Mutating an antibody Fv against a STAS/SEC14 domain protein

A glycine sits in a helix of the target, a STAS/SEC14 domain-containing protein from Burkholderiales. With no side chain, it leaves the backbone open to approach, near glutamates, isoleucines and a neighboring strand.

Target sequence: MGFHVHWENRGVVKRYFGQVSAEELIAPVIATEADPRFDRLRYVINDFLDATSVTFTQADIDEIAACDIGAALTNPRIKVAVVVVQEDVIELVGRYIQASGMAYPTRVFPTIAQARAWVAEPSPGWPVTQL

Starting Fv: VH: EVQLVESGGGLVQPGGSLRLSCAASGFDIFYYQMHWVRQAPGKGLEWVASIWQLDFDTYYADSVKGRFTISADTSKNTAYLQMNSLRAEDTAVYYCARAKGMRPLNNELAYWGQGTLVTVSS VL: DIQMTQSPSSLSASVGDRVTITCRASQSISNYLAWYQQKPGKAPKLLIYSASSLQSGVPSRFSGSRSGTDFTLTISSLQPEDFATYYCQQDYSYPLTFGEGTKVEIK

Predicted complex (target, then binder):
């Protein structure tokens, strides 16, 4: 299994490890967005530091982007953090950002600590979240 | 081949404005951190501003914050430095530079343009 | 802000000499340090990245090392084309900061 999903009070941490397929990236997106807890979600942290490969097509990126565009209609206030150092994964994040039109604020970080600091920052016009 | 070509330098009065351009070729500027670095006559290198379109990041040196704006137009593959409220101490050669890779913390400047001279003098 | 203290500010050396230039960071920057060479009227050129990795096309007489917050650029046998000004730069965090430079001159 190439991923693990951990729910927190206002967030989801998705950890990827080993060889990660497009299905393993898409499945947690669909599951998270269908979960009853989705409406109170304020951040997602995608941790790729333990992934050795990630396999995508542009069609897979477009599917994830379409899911998030639709999800933003019902919960528009989610920060998407990506913990990553692999340049190929950063390129795929860039393609996701372009395909989704930045439906959710999305940023990359080299450590989970920096990602957590960012998702905890207040956003203009958003309620202050007590984590 | 990665190339960076700066333009837009010149002579300007204190309080004036200039816009510098950095035309990039051989790569897509959306994916790479782009920087402006300046060098006053006879002085060392000073970082001025950075942009990473992918991460929606901009950063400024304290000496220029509020006066300078870095931006990029990915359709033209060009980065810009809008310089307002110019002062004599802004007189320098301005270099455009690109990071070696597309990583959050590796901002080593592997590619440099030729520089463009900005002179702020009354 | 991370200050980079570079020394010496200048040095005179002969062809064939071993030259050592140092930078000290005011706090830990891991290995996020680069070295640049600049000749008069030219843009800087990257020599060393990640404290000790040699940039493509740079001669092997250049090397970099780290000990804690102290960083060293070494030229093992100075060549005529190596007379230039050298800068260190931390790329650990914004604001990015350079050392003040070391001018290497012919003796």
């Amino acid at each position: 299994m190439g991923f693990h999903v951990h729910w927190e009070n206002r967030g989801v941490v998705k950890r990827y490890f080993g060889q990660v397929s497009a299905e393993e990236l898409i499945a947690p997106v669909i599951a998270t967005e269908a979960d009853p807890r989705f409406d109170r979600l304020r951040y997602v942290i995608n941790d790729f530091l333990d992934a050795t490969s990630v396999t995508f097509t542009q069609a897979d990126i477009d599917e994830i982007a379409a899911c998030d565009i639709g999800a933003a209609l019902t919960n528009p206030r989610i920060k998407v953090a990506v913990v990553v150092v692999q340049e190929d994964v950063i390129e795929l994040v860039g393609r996701y950002i372009q395909a989704s039109g930045m439906a959710y604020p999305t940023r990359v970080f080299p450590t989970i600590a920096q990602a957590r600091a960012w998702v905890a920052e207040p956003s203009p016009g958003w309620p202050v979240t007590q984590l | 081949e990665v190339q960076l070509v700066e333009s837009g330098g010149g002579l300007v009065q204190p309080g004036g404005s200039l816009r510098l351009s950095c035309a990039a070729s051989g790569f897509d500027i959306f994916y790479y951190q782009m920087h402006w670095v300046r060098q006053a006559p006879g002085k060392g290198l000073e970082w001025v501003a950075s942009i990473w379109q992918l991460d929606f990041d901009t950063y400024y040196a304290d000496s220029v914050k509020g006066r300078f704006t870095i931006s990029a137009d990915t359709s033209k593959n060009t980065a810009y430095l809008q310089m307002n409220s110019l002062r004599a101490e802004d007189t320098a050669v301005y270099y455009c530079a690109r990071a070696k890779g597309m990583r959050p913390l590796n901002n080593e400047l592997a590619y440099w343009g030729q520089g463009t001279l900005v002179t702020v003098s009354s | 802000d991370i200050q980079m203290t570079q020394s010496p500010s200048s040095l005179s050396a002969s062809v064939g000499d071993r030259v050592t230039i140092t930078c000290r960071a005011s706090q830990s920057i891991s290995n996020y340090l680069a070295w640049y060479q600049q000749k008069p009227g030219k843009a800087p050129k990257l020599l060393i990245y990640s404290a000790s990795s040699l940039q493509s096309g740079v001669p092997s007489r250049f090397s970099g090392s780290r000990s804690g917050t102290d960083f060293t650029l070494t030229i093992s046998s100075l060549q005529p084309e190596d007379f230039a000004t050298y800068y260190c730069q931390q790329d650990y965090s914004y604001p990015l900061t350079f050392g003040e430079g070391t001018k290497v001159e012919i003796k």

HC and LC mark the binder's heavy and light chains, and numbering is sequential along each chain, not by an antibody scheme. At the start, CDR-H1 lies on the helix around target Gly94, CDR-H2 spans that helix and the strand at target Arg107 and Val108, and CDR-H3 reaches target Glu87, Glu91 and Pro110. Each mutant is compared with the baseline, the best design so far. All structures and effects on binding are computed estimates, presumably reasonable but not measured.

1. What does HC L54Y+D55F+D57V do in CDR-H2? It is predicted to be severely damaging. In the baseline, HC Leu54 rests on target Ile90 and Gly94, HC Asp55 hydrogen-bonds to the backbone of target Val108, and HC Asp57 forms a salt bridge with target Arg107. The mutant cannot be placed reliably. Phenylalanine and valine side chains cannot make those polar bonds, a plausible cause, though no single mutation can be blamed.

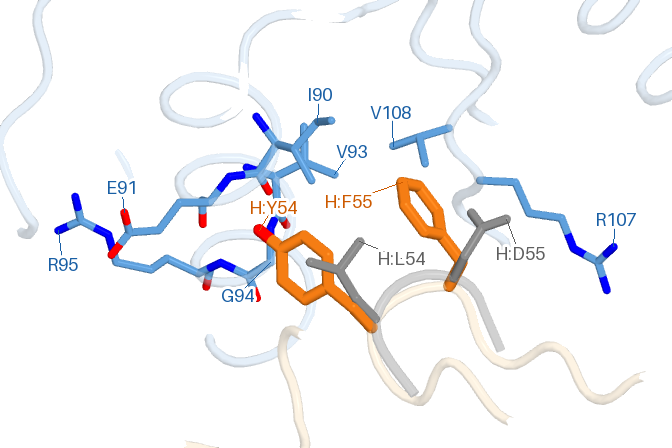
HC D55F and L54Y laid onto the baseline pose, with old side chains gray, new ones orange and target residues, including Ile90, Gly94, Arg107 and Val108, blue. These views use one predicted model apiece and draw its polar contacts as dashes; a bond that most other predictions lack is treated as absent in the text.

2. How does HC D57E+M102K+A110G fare? It scores far below the baseline, and its position on the target is uncertain. D57E lengthens the acid paired with target Arg107, M102K puts a charge where methionine lay against target Glu87 and Glu91, and A110G alters a CDR-H3 residue with no lasting target contact. A misplaced carboxylate or a looser loop could be responsible.

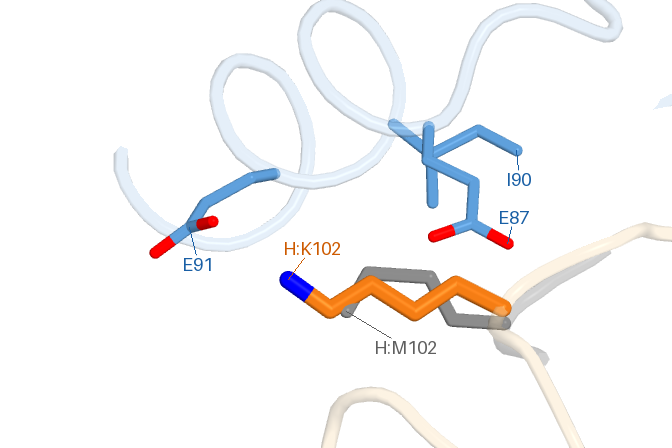
HC M102K with target Glu87, Ile90 and Glu91.

3. What about HC Y31N alone, in CDR-H1? This mutant is expected to be a much weaker binder. HC Tyr31 lies against target Glu91 and Gly94, and with asparagine no dependable binding geometry emerges. A flat ring can settle over a helical glycine, and a short amide probably cannot cover the same surface.

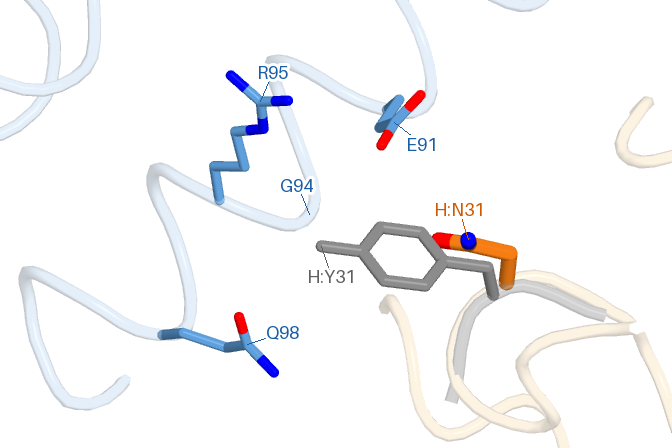
HC Y31N with target Glu91, Gly94, Arg95 and Gln98.

4. What follows from HC F30S+D55R+L105N, one mutation in each heavy-chain CDR? The calculation strongly disfavors it and finds no convincing placement. The mutations remove a ring from target Gly94, Ile97 and Gln98, put a positive charge beside target Arg107, and take a leucine off target Pro110. Lost packing and charge repulsion may both contribute.

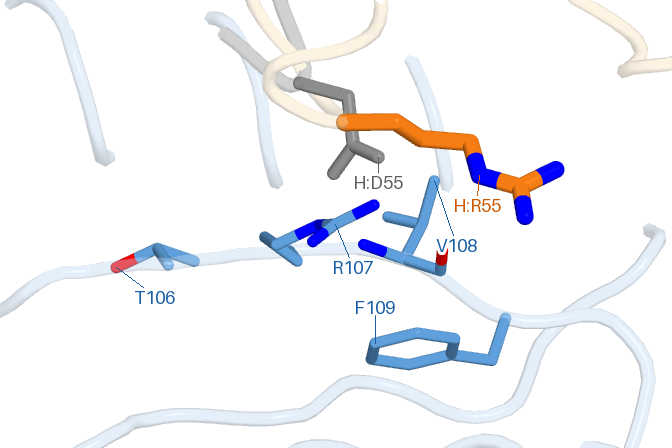
HC D55R with target Thr106, Arg107, Val108 and Phe109.

5. How does HC M102K+L105D with LC Y94I compare? It scores about level with the baseline and is not kept. HC Lys102 still lies along target Glu87 and Glu91, adding a backbone hydrogen bond to the former and a salt bridge to the latter. HC Asp105 lacks the leucine's contact with target Pro110, and HC Trp52 and Leu54 come off target Ile90, so gains and losses may cancel. LC position 94, in CDR-L3, has no consistent contact either way.

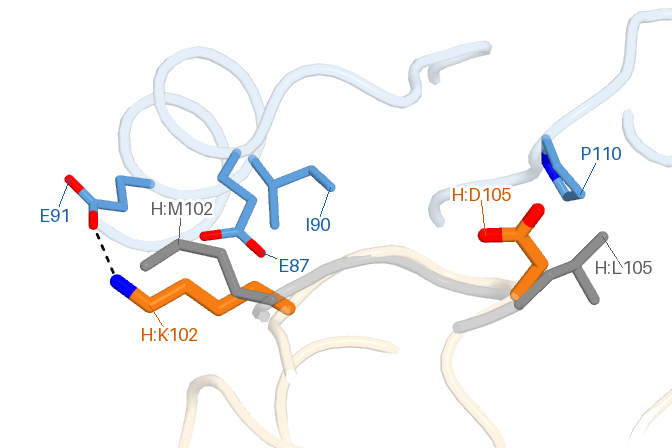
HC M102K and L105D with target Glu87, Ile90, Glu91 and Pro110.

6. What happens when HC D55N turns an acid into an amide? The mutant is expected to be a much stronger binder and becomes the baseline. Like the aspartate, HC Asn55 lies against target Arg107 and hydrogen-bonds to the Val108 backbone, though it no longer packs against that valine. The contacts alone do not explain so large a gain. A neutral amide may cost less to bury against a strand, and it can donate hydrogen bonds as well as accept them.

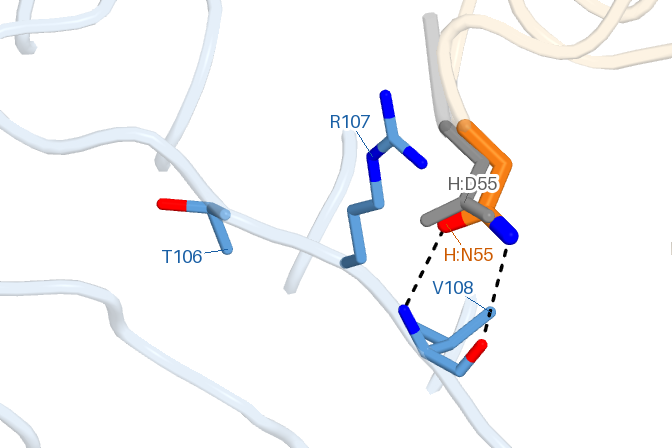
HC D55N with target Thr106, Arg107 and Val108.

7. Where does HC F30L+Y31F+M102N land? It is far inferior by the score. HC Leu30 keeps target Gly94 and Gln98 but trades Ile97 for Leu131. HC Phe31 preserves the ring packing but loses the tyrosine's hydrogen bond to target Gln98, which now bonds to HC Asp28. HC Asn102 leaves target Glu91 for Ile90 and Glu87, bonding to the latter's backbone. The new contacts apparently fail to compensate, and the cost cannot be assigned to one mutation.

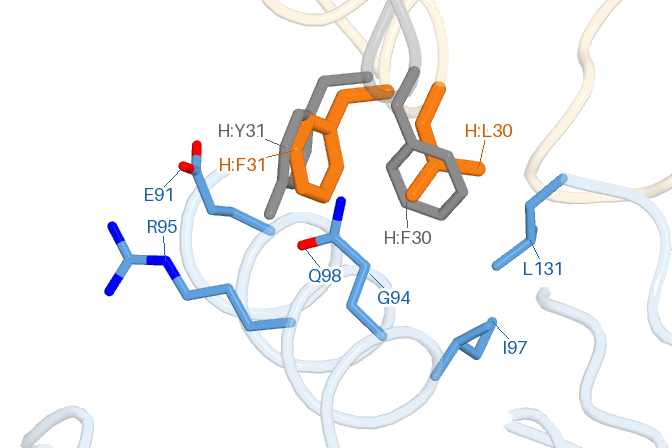
HC Y31F and F30L with target Glu91, Gly94, Ile97, Gln98 and Leu131.

8. What does a different ring do in HC F30H? It is predicted to be very damaging. HC Phe30 covers target Gly94, Ile97 and Gln98, whereas histidine only grazes Gly94. Other contacts shift too: HC Tyr31 loses its bond to target Gln98, and HC Trp52 leaves target Ile90. The smaller, more polar ring probably seats CDR-H1 less well on the helix.

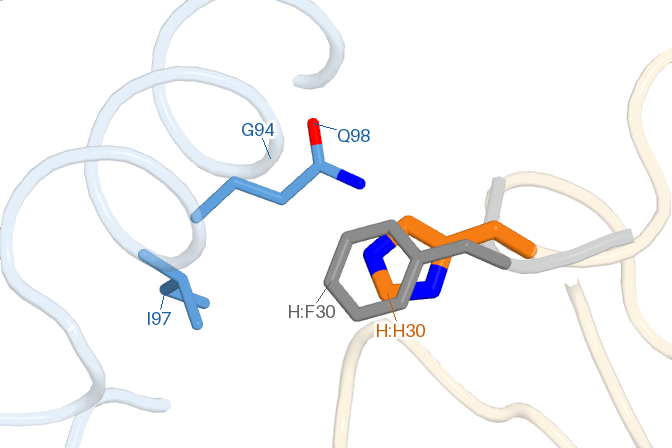
HC F30H with target Gly94, Ile97 and Gln98.

9. How does HC W52Y+F56Q+L105D turn out? It is predicted to be advantageous, and all three mutations join D55N in the baseline. HC Tyr52 keeps the tryptophan's contact with target Val108 but not Ile90, HC Gln56 takes over the phenylalanine's contact with target Met102, and HC Asp105 meets target Pro110, which the leucine was no longer reliably touching. HC Leu54 gains target Val108, and HC Asp57 recovers its salt bridge to target Arg107. HC Tyr31 gains target Ile90 but loses its bond to Gln98, while HC Phe30 eases off the helix. A closer fit to the strand may explain the gain, which belongs to the set as a whole.

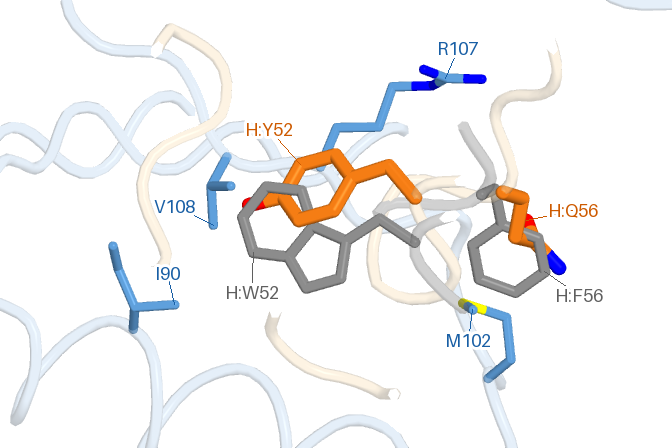
HC F56Q and W52Y with target Ile90, Met102, Arg107 and Val108.

10. What does HC M102K do by itself? It is predicted to be tolerated, with no gain, so methionine stays. Both residues lie against target Glu87, Ile90 and Glu91 and make a backbone hydrogen bond to Glu87. Lysine adds a salt bridge to target Glu91, but that attraction may only repay the cost of stripping water from the charges.

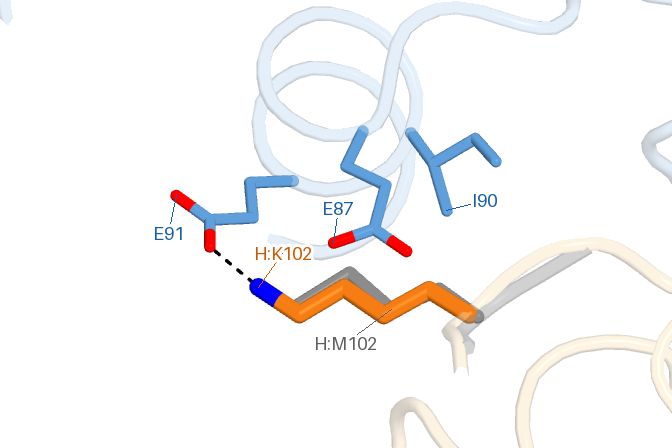
HC M102K beside target Glu87, Ile90 and Glu91.

11. And HC G101T+M102K+L109M, all in CDR-H3? The calculation has no real preference, and the baseline stands. HC Thr101 presses on target Glu87, which glycine only brushed, and HC Lys102 again pairs with target Glu91. HC position 109 remains without a stable contact, while HC Gln56 loses target Met102. Extra contact with these glutamates seems to bring little.

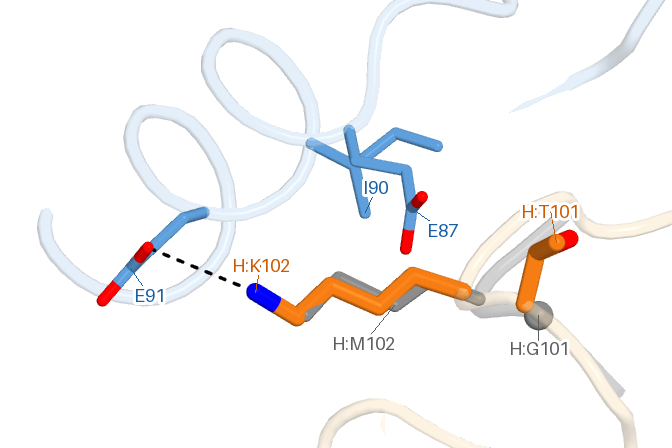
HC M102K and G101T with target Glu87, Ile90 and Glu91.

12. What comes of HC F30W+N55S+R103E? A far weaker binder is expected, with no trustworthy model of the complex. Tryptophan enlarges a ring that skims target Gly94 and Ile97, serine may be too short for the asparagine's bond to target Val108, and glutamate replaces an arginine resting on target Val85. That new acid could also repel target Glu87, but these effects cannot be separated.

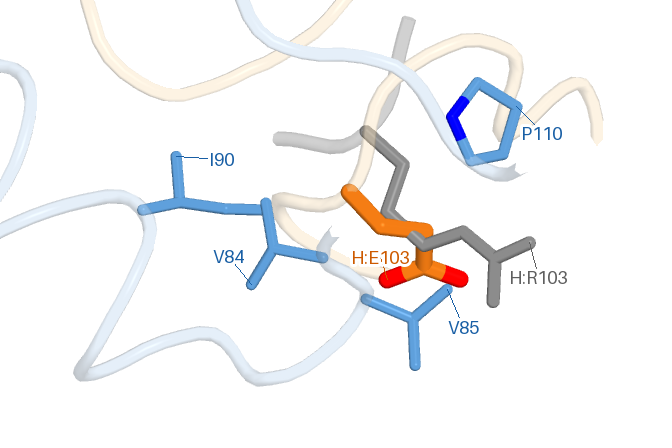
HC R103E with target Val84, Val85, Ile90 and Pro110.

13. How does the calculation treat HC F30Q+N55Q+P104N? It heavily disfavors the mutant. HC Gln30 gains a hydrogen bond to target Gln98. HC Gln55 still bonds to target Val108 but loses the backbone hydrogen bond with Arg107. HC Asn104 bonds to the target Val108 backbone in place of proline's packing against Val108 and Phe109, and HC Tyr31 comes off target Ile90 and Gly94. New hydrogen bonds seem a poor exchange for this nonpolar packing.

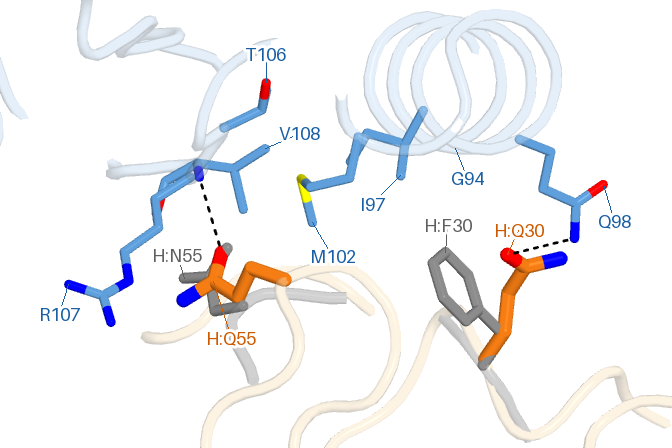
HC N55Q and F30Q with target Gly94, Ile97, Gln98, Arg107 and Val108.

14. What is the effect of HC F30M+Y52S+L54I? It scores below the baseline. HC Met30 sits more fully on target Gly94 and Ile97, and HC Ile54 reaches target Ile90 and Val93 as well as Val108. However, HC Ser52 loses the tyrosine's contact with target Val108, HC Tyr31 leaves target Ile90, and HC Pro104 leaves target Phe109. Removing the ring at HC position 52 is a plausible cause, though it is not tested alone.

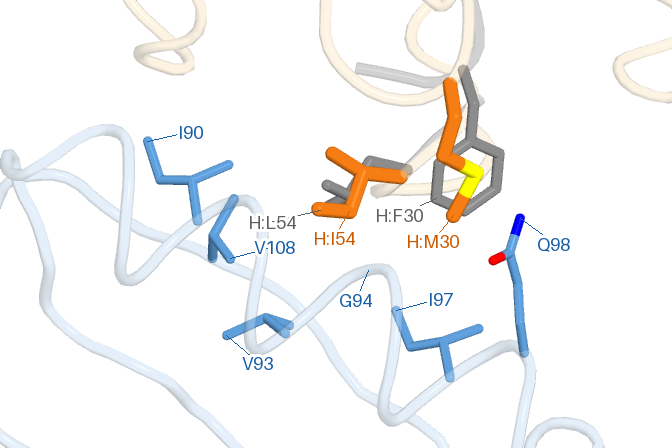
HC L54I and F30M with target Ile90, Val93, Gly94, Ile97 and Val108.

15. How does HC G101T behave alone? Predicted binding is essentially unchanged, and glycine is retained. Threonine, like glycine, makes only glancing contact with target Glu87, so there appears to be room for a small side chain but little for it to do. Elsewhere, HC Leu54 picks up target Ile97 and HC Gln56 releases target Met102.

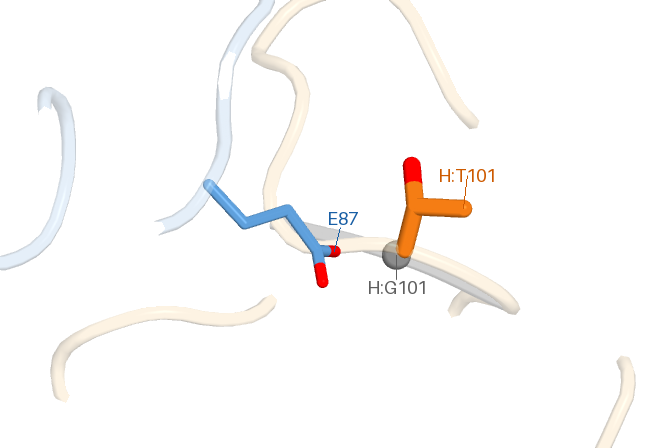
HC G101T with target Glu87.

16. What about exchanging basic residues in CDR-H3 with HC K100R? The mutant scores on a par with the baseline and is not carried forward. Neither lysine nor arginine holds a contact with the target, and the charge is preserved, which probably explains the indifference.

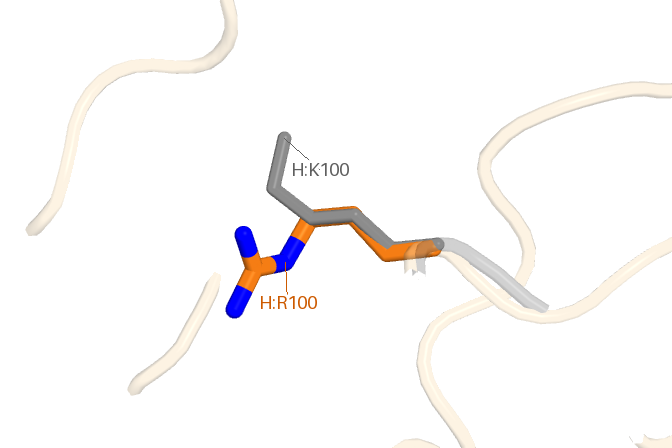
HC K100R, with no target residue near enough to be drawn.

17. Where does HC F30L+N55L+P104N stand? By the score it is greatly inferior, and no reliable binding arrangement is found. The HC Leu55 side chain cannot hydrogen-bond to the target Val108 backbone, P104N removes the proline from target Val108 and Phe109, and F30L takes away the ring near target Gly94 and Ile97. Any of these could contribute.

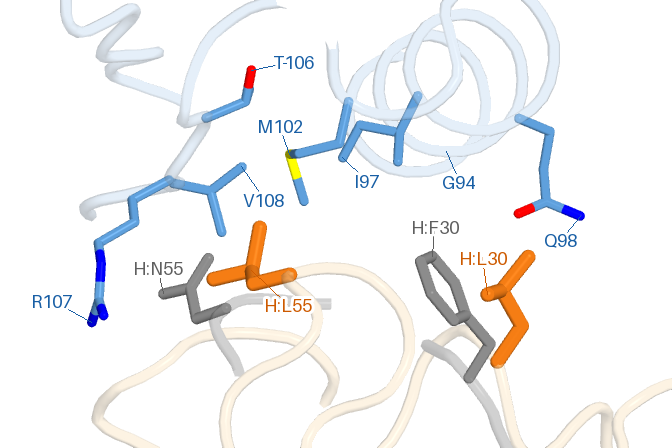
HC N55L and F30L with target Gly94, Ile97, Gln98, Arg107 and Val108.

The best design overall is mutant 9, which carries HC W52Y+D55N+F56Q+L105D and is expected to be a much stronger binder than the starting Fv. Its interface is predicted with confidence.

Final Fv: VH: EVQLVESGGGLVQPGGSLRLSCAASGFDIFYYQMHWVRQAPGKGLEWVASIYQLNQDTYYADSVKGRFTISADTSKNTAYLQMNSLRAEDTAVYYCARAKGMRPDNNELAYWGQGTLVTVSS VL: DIQMTQSPSSLSASVGDRVTITCRASQSISNYLAWYQQKPGKAPKLLIYSASSLQSGVPSRFSGSRSGTDFTLTISSLQPEDFATYYCQQDYSYPLTFGEGTKVEIK

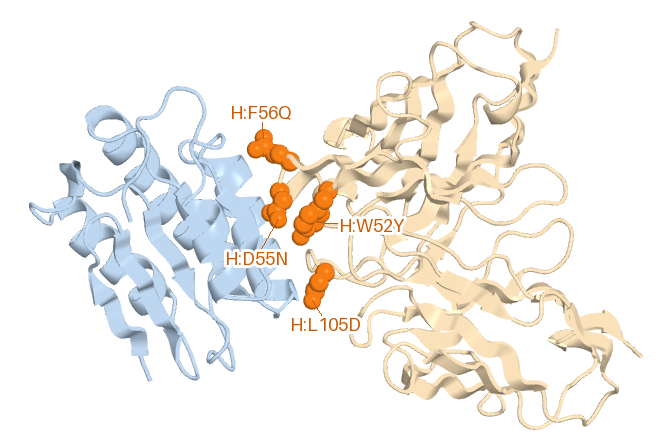
The whole final complex, with the target pale blue, the binder pale orange and the side chains that differ from the start as orange spheres.

The predictions favor a binder whose heavy chain holds both the target's strand and its helix. On the strand, the clearest preference is asparagine at HC position 55, a neutral amide lying against target Arg107 and bonding to the Val108 backbone. HC Tyr52, Leu54 and Pro104 provide nonpolar cover for target Val108, and HC Asp57 pairs with target Arg107. HC Tyr52, Gln56 and Asp105 are supported as a set, the latter two meeting target Met102 and Pro110.

On the helix, the predictions favor tyrosine at HC position 31, over target Ile90, Glu91 and Gly94, and phenylalanine at HC position 30, although its light final contact does not explain that preference. HC position 102 suits a long side chain, methionine or lysine, along target Glu87, Ile90 and Glu91.

They argue against smaller, polar replacements for the CDR-H1 rings and, on the evidence of combined mutations only, against replacing HC Asn55, Asp57, Arg103 or Pro104 or shrinking HC Tyr52. An added salt bridge to target Glu91 and conservative changes away from the interface bring no predicted gain.